Designing a Small Binder for Translation Initiation Factor IF-3

The target is IF-3 from Bacillota, a protein that helps bacterial ribosomes begin translation. Its binding site spans strands, loops and helices, mixing hydrophobic side chains with polar and charged ones.

Target sequence: MAFCCPILFYIWRKTTIKELQTNNQIRDREVRLISADGAQMGVMSSRDAQKIADDQGLDLVKISPNVDPPVCKIMDYGKFRYEQQKKEKEARKNQHIVELKEVYLSATIDVGDLTRLAKQAKKFIDDGNKVKASIRLKGRQQAHPEIAMDVIKEFIKLVGEDVAIEKAPIQEGRNIFVIFAPNAKK

Starting binder, 70 residues with two helices at the interface: STAAELLPMLMEINAEQKKKILEARKQGKLSEKEAKEAYEELFEQMKIQFNIIEEIAEQEEEREKEKHHQ

A model of the two together, with the target as the first chain:
Amino acid sequence: MAFCCPILFYIWRKTTIKELQTNNQIRDREVRLISADGAQMGVMSSRDAQKIADDQGLDLVKISPNVDPPVCKIMDYGKFRYEQQKKEKEARKNQHIVELKEVYLSATIDVGDLTRLAKQAKKFIDDGNKVKASIRLKGRQQAHPEIAMDVIKEFIKLVGEDVAIEKAPIQEGRNIFVIFAPNAKK
Amino acid sequence: STAAELLPMLMEINAEQKKKILEARKQGKLSEKEAKEAYEELFEQMKIQFNIIEEIAEQEEEREKEKHHQ
């Protein structure tokens, strides 16, 4: 039973890596050949270039198709494709978008949890993101916002006083919060 | 080194291809859309070629390190 796999179709469209012409796809009479180690071997028939590649157990790959004669290189094309896909995948992961990360504290937080969350906030900041640290006042805590403000100030010290603050500690209704600026990610 | 010799050769070929696209556009042989597509194809070709040159340069550096350890 043939099956239609939408995920395989989606993967192909999303990873449209340009395919190079290889081996028997190369129909040109002559090519400029580059050896596996990068040496220029000059212009020769495509048949002779293919034989050299075959004798090494490698592929003939057209790397400059729109010149006459086209430029071809001997390489392991499967390995090259794998490494190119890997590089593109890593480049997409490293494409940085500044996000606002939220860290929730409480007015009654203990020192251990406050320290752990400060380390987490520092990691987000070092990764190039903004951090909003906030306390929502509950019940009777609303009568004593200074306690939550003190927690926020202690949090700032634990994150590191060398970290830039985009918005200083402020109360908006039942919420008390601070926003840290991101570090540049290398 | 072979990477250092190969890079200018490929750059010259790419520059000539860019010049041909411009000339074809001036002569009305390519539409604006077709010229844009040709430039995009050339750019992708150049990226692939640069990665190949980088790999050759890395291999040359590895061979030099092995030479000095022996």

Every structure and change in binding here comes from computation, not experiment. Edits are always in the binder, and each mutant is compared with the parent sequence, the best design up to that point.

1. Is Leu6→Tyr/Gln17→Pro/Asn51→Tyr predicted to lose or gain affinity relative to the parent sequence? It loses a great deal, and has no reliable pose. In the parent, Leu6 rests on the target's Ile34, Gln17 lies against its Asn66, and Asn51 hydrogen-bonds to its Gln84. Proline may disrupt the first helix and the tyrosines may crowd the interface, but their effects cannot be separated.

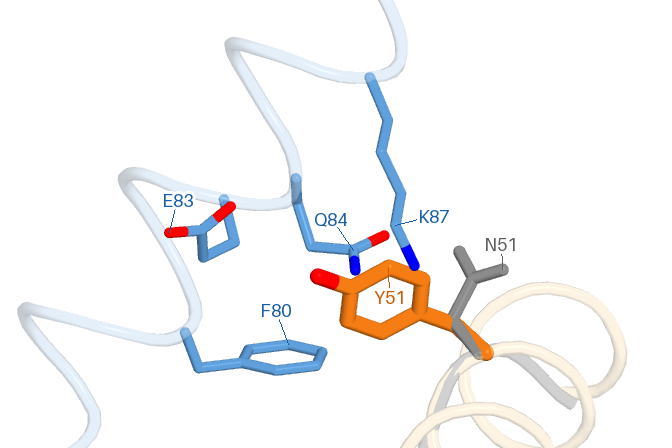
Asn51→Tyr overlaid near the target's Phe80, Glu83, Gln84 and Lys87, with the old side chain gray, the new one orange and target residues blue. Throughout, dashed lines are the polar contacts of just the one model drawn; only those that persist from model to model count as bonds in the text.

2. Would Glu5→Leu/Leu10→Asn/Gln59→Ile help or hurt the predicted interaction? Hurt, badly, leaving the binder's placement uncertain. All three original residues only graze the target: Glu5 at its Gln40, Leu10 at its Ile63, Ser64 and Val71, and Gln59 at its Ala36. Polar asparagine may be a poor substitute for leucine beside that largely hydrophobic patch.

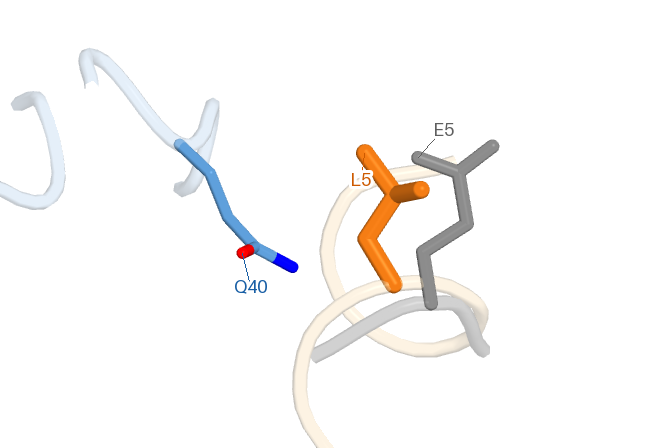
Glu5→Leu overlaid beside the target's Gln40.

3. Any predicted binding penalty from Thr2→Asn/Ile13→Gly/Ile48→Val? None; it's a bonus, and this mutant becomes the parent sequence. Thr2 simply lies against the target's Gly38, whereas Asn2 also reaches its Ala39 and hydrogen-bonds to its Asp37 backbone, plausibly anchoring the first helix. Val48 keeps isoleucine's contacts with the target's Leu20 and Phe80, while Gly13 gives up most contact with its Val67. The binder's Glu54 also gains a salt bridge to the target's Lys87.

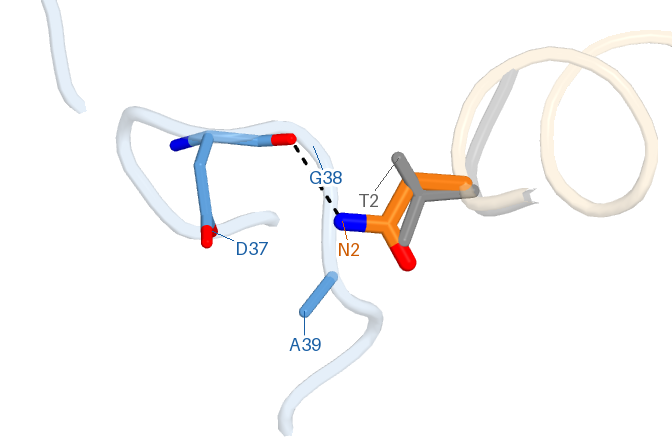
Thr2→Asn overlaid beside the target's Asp37, Gly38 and Ala39.

4. What does Asn51→Tyr/Ile56→His/Arg63→Trp do to modelled binding? It weakens binding greatly. Tyr51 trades a hydrogen bond to the target's Gln84 for packing against its Phe80, Gln84 and Lys87. His56 keeps isoleucine's contacts, adding the target's Asp37 and a hydrogen bond to its Lys73, while Trp63 loses arginine's faint touch on that aspartate. The binder shifts and its Glu54 salt bridge breaks, perhaps because tyrosine is too bulky here.

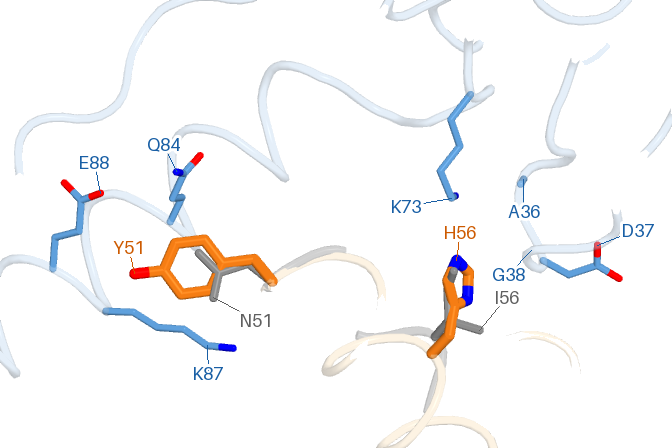
Ile56→His and Asn51→Tyr with target residues including Asp37, Lys73, Gln84 and Lys87.

5. Could Lys47→Arg/Glu55→Arg/Ile56→Leu cost the binder some of its predicted grip? No, the grip stays about as before, and the parent is kept. Arg47 and Arg55, replacing residues with little or no contact, form salt bridges to the target's Glu88 and Glu83, respectively. However, Arg55 sits near the target's positively charged Lys79, and Leu56 exchanges packing on its Lys73 for its Asp37. Gains and losses may cancel.

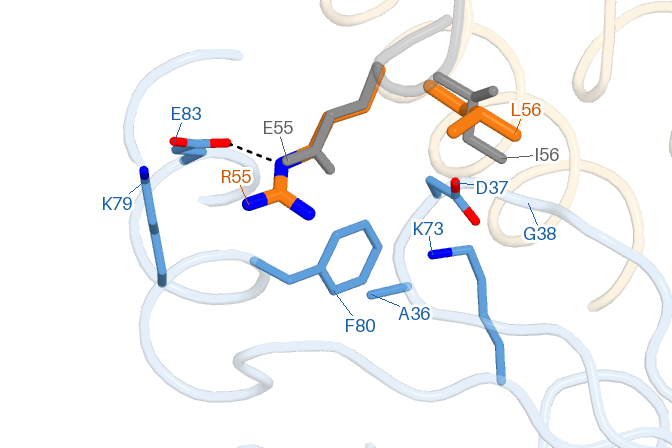
Ile56→Leu and Glu55→Arg with target residues including Asp37, Lys73, Lys79 and Glu83.

6. Is complex formation predicted to be favoured or disfavoured by Leu10→Lys/Phe43→Trp/Gln49→Ser? Strongly disfavoured, with no dependable pose. In the parent, Leu10 packs against the target's Ile63, and Gln49 hydrogen-bonds to that residue's backbone and to neighbouring Ser64. Lysine brings charge to a hydrophobic contact, and serine is probably too short for those bonds. Phe43 has no lasting contact to lose.

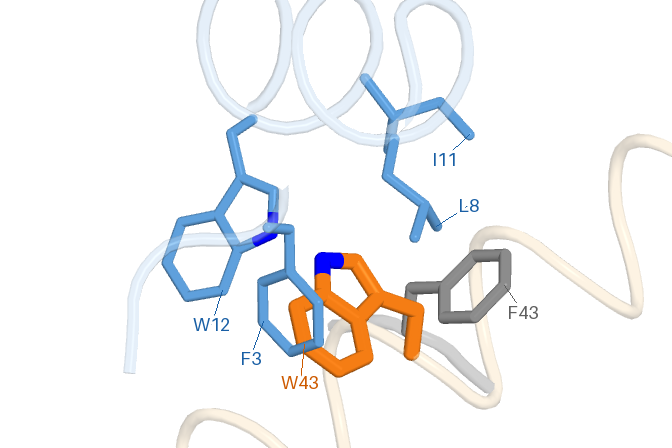
Phe43→Trp overlaid near the target's Phe3, Leu8, Ile11 and Trp12.

7. Should Met9→Ala/Leu10→Lys/Glu54→Lys be expected to lose or gain affinity? It loses heavily, and the binder finds no convincing placement. Alanine removes most of the side chain that Met9 lays on the target's Arg32 and Val71, while Lys54 reverses the charge facing its Lys87. Lys10 is shared with the previous mutant, which makes it a suspect without isolating it.

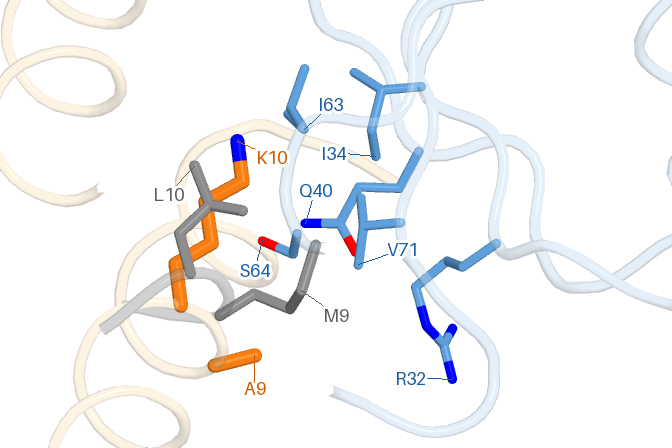
Met9→Ala and Leu10→Lys overlaid near target residues including Arg32, Ile63 and Val71.

8. Would Phe43→Tyr/Phe50→Met/Glu54→Arg help or hurt in the model? Neither, really, so the parent stays. Positions 43 and 50 make no persistent target contact before or after. Arg54 gives up the salt bridge to the target's Lys87, suggesting that this bridge is dispensable and that its loss alone does not explain mutants 4 and 7.

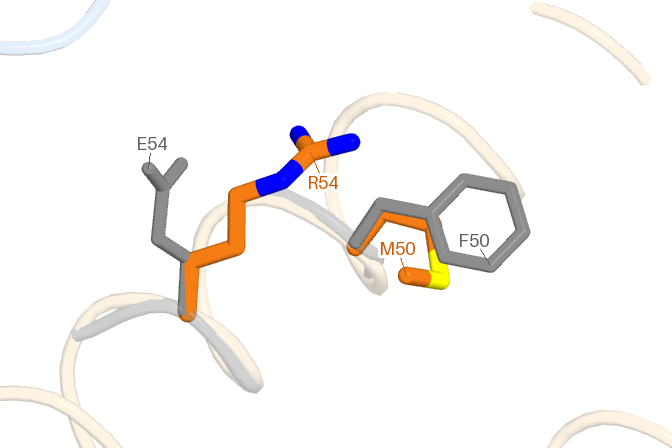
Glu54→Arg and Phe50→Met overlaid, with no target residue close enough to draw.

9. Any predicted penalty from Asn2→Val/Gly13→Trp/Glu41→Tyr? Yes, a large one. Val2 cannot make asparagine's hydrogen bond to the target's Asp37 backbone, and moves to its Ile34 and Gln40. Trp13 lands on the target's Asn66, while Tyr41 swaps a salt bridge with its Lys18 for packing on its Tyr10 and Ile17. The binder's Leu6 and Met9 change partners as the pose shifts, so the new packing apparently fails to replace the old fit.

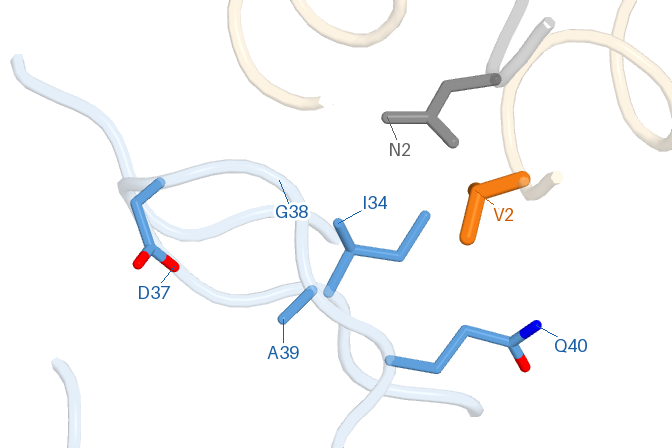
Asn2→Val with the target's Ile34, Asp37, Gly38, Ala39 and Gln40.

10. What is Gln17→Asn/Phe50→Leu/Ile52→Met predicted to do to binding? It weakens binding sharply, leaving the pose in doubt. The parent's Ile52 nestles among the target's Ile63, Lys73, Met75 and Phe80, where flexible, unbranched methionine may fit less well. Asn17 also shortens the side chain touching the target's Asn66, whereas Phe50 has no regular partner.

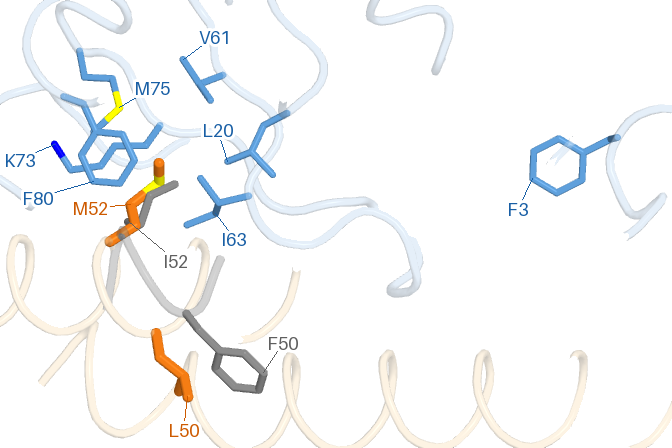
Ile52→Met and Phe50→Leu with target residues including Ile63, Lys73, Met75 and Phe80.

11. Could Glu44→Tyr/Lys47→Thr/Gln49→Leu loosen the modelled grip? Yes, considerably. Tyr44 turns a faint touch into packing on the target's Ile17 and Lys18, with a hydrogen bond to the latter's backbone, and Thr47 newly bonds to its Trp12. But Leu49 loses both of glutamine's hydrogen bonds, and the binder shifts. Those bonds may help hold it in register.

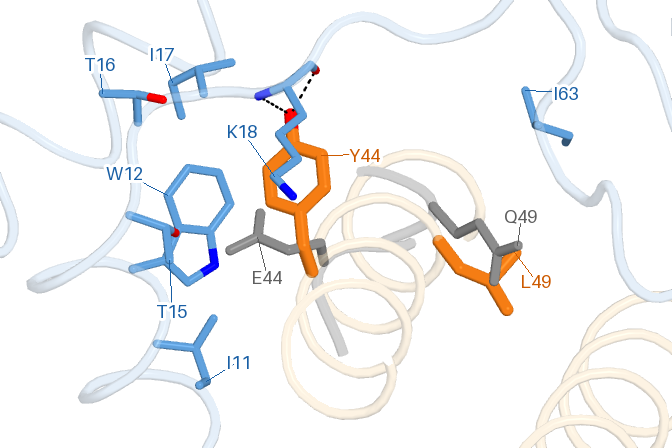
Glu44→Tyr and Gln49→Leu with target residues including Ile17, Lys18 and Ile63.

12. Does the prediction favour or disfavour complex formation with Leu10→Ala/Phe50→Trp/Ile52→Val? It strongly disfavours it. Ala10 leaves the target's Ile63 and merely brushes its Ser64 and Val67. Val52 keeps its hydrophobic partners but loses the target's Lys73, and Trp50 makes no stable contact. The pose moves, possibly because two hydrophobic supports shrink at once.

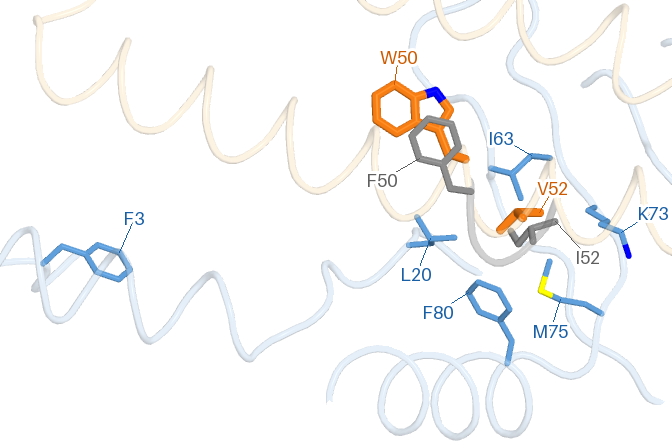
Ile52→Val and Phe50→Trp with target residues including Ile63, Lys73, Met75 and Phe80.

13. Does predicted affinity fall or rise with Leu10→Thr/Gln49→Gly/Arg63→Ala? It falls steeply. Thr10 exchanges packing on the target's Ile63 for a hydrogen bond to its Ser64. Gly49 has no side chain to make glutamine's bonds, and Ala63 loses slight contact with the target's Asp37. The binder shifts, again suggesting that Leu10, Gln49 or both help position it.

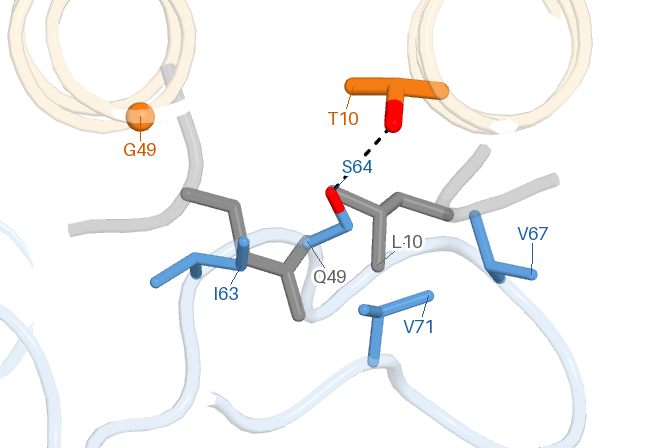
Leu10→Thr and Gln49→Gly with the target's Ile63, Ser64, Val67 and Val71.

14. Would Glu5→His/Gln17→Thr/Phe43→Tyr help or hurt the computed interaction? Neither to speak of, and the parent remains. His5 loses a backbone hydrogen bond with the target's Gln40, Thr17 preserves packing on its Asn66, and Tyr43 stays unengaged. That bond appears expendable, and position 17 evidently tolerates a shorter side chain.

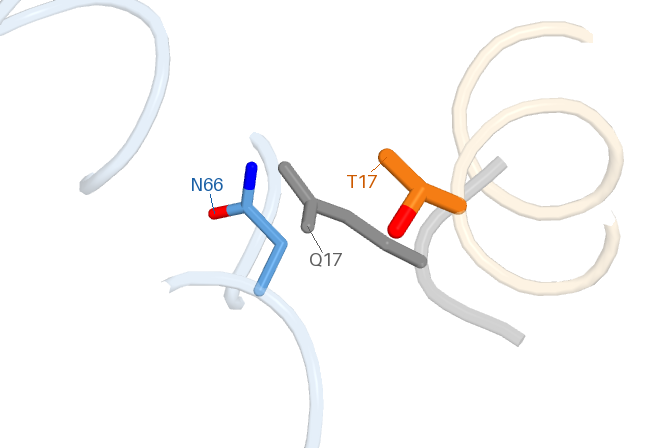
Gln17→Thr beside the target's Asn66.

15. Any expected penalty from Gln45→Tyr/Val48→Gln/Ile52→Glu? Yes, a severe one, and no pose can be trusted. In the parent, Gln45 lies on the target's Pro65, Val48 on its Leu20 and Phe80, and Ile52 in the adjoining hydrophobic cluster. Burying an amide and a negative charge there is probably costly, though tyrosine's bulk could contribute.

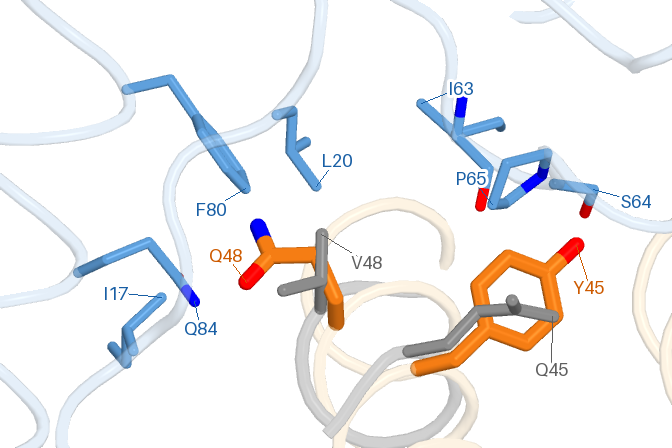
Gln45→Tyr and Val48→Gln overlaid near target residues including Leu20, Pro65 and Phe80.

16. What does Phe43→Met/Gln45→Asp/Asn51→Ala do to predicted binding? It strengthens binding, and this mutant becomes the parent sequence. Asp45 keeps glutamine's contact with the target's Pro65, adding a salt bridge to its Lys18 and a hydrogen bond to its Asn66. Ala51 gives up the bond to the target's Gln84 and settles on its Phe80, which the binder's Val48 leaves. Met43 has no firm contact. Aspartate's new pairings and alanine's compactness are both plausible contributors.

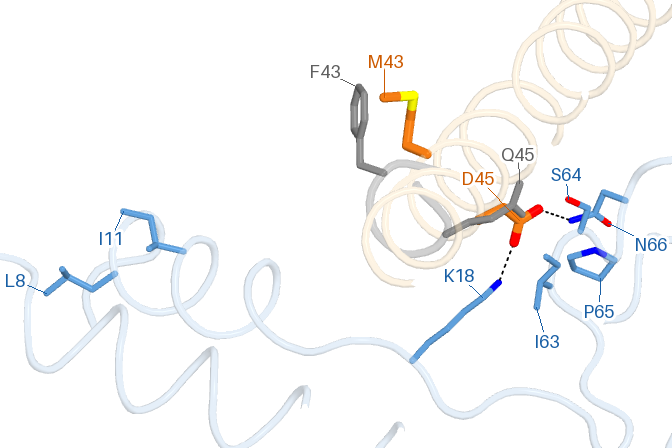
Gln45→Asp and Phe43→Met with target residues including Lys18, Pro65 and Asn66.

17. Could Gln17→Val/Leu22→Met/Gln59→Met cost the binder some grip? No, the predicted grip tightens, and these edits are kept. Val17 packs on the target's Val67 as well as its Asn66, and Met59 rests against its Asp37, which glutamine only skims. Position 22 remains out of contact. The binder's Met43 and Lys47 now meet the target's Trp12, although Lys47 loses a hydrogen bond to its Lys14 backbone. Broader packing may explain the gain.

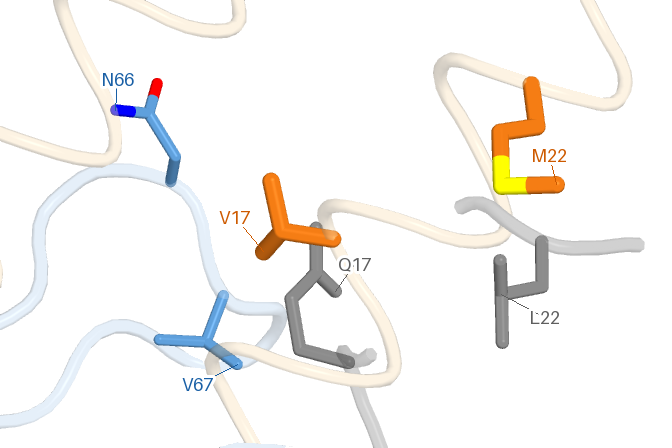
Gln17→Val and Leu22→Met, shown with the target's Asn66 and Val67.

The best design overall is mutant 17, which also carries the edits of mutants 3 and 16. It is predicted to bind far better than the starting design, with a confidently modelled interface.

Final sequence: SNAAELLPMLMEGNAEVKKKIMEARKQGKLSEKEAKEAYEELMEDMKVQFAIIEEIAEMEEEREKEKHHQ

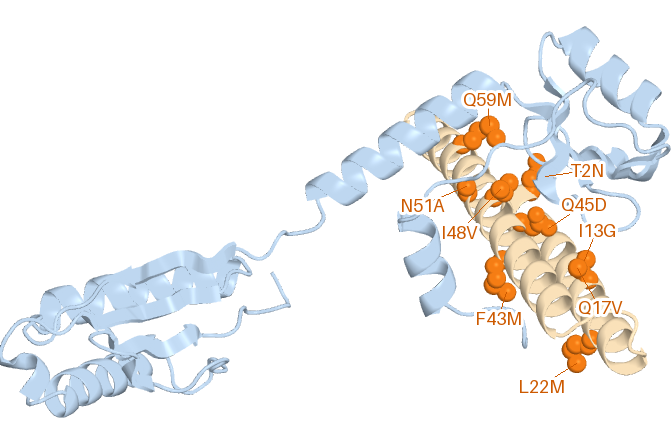
The final complex, with the target pale blue, the binder pale orange and side chains that differ from the start as orange spheres.

Because edits always come in groups, individual preferences are inferences. The predictions favour a hydrophobic centre on the binder's second helix: Ile52 against the target's Ile63, Lys73, Met75 and Phe80, flanked by compact Val48 and Ala51, with Ile56 further along. Beside it they favour Gln49, hydrogen-bonded to the target's Ser64, and a short acidic residue at 45 for its Lys18 and Asn66.

On the first helix, they favour Asn2 bonding to the target's Asp37 backbone, hydrophobic Leu6 and Met9 near its Ile34 and Arg32, and Val17 against its Asn66 and Val67. Leu10 seems worth keeping despite its modest contacts. Every mutant replacing Leu10, Gln49 or Ile52 is predicted to bind far worse, as are both carrying Tyr51. The predictions therefore argue against adding charge or bulk at the centre, or giving up its contacts for new ones at the rim, where binder positions 5, 43 and 54 appear more forgiving.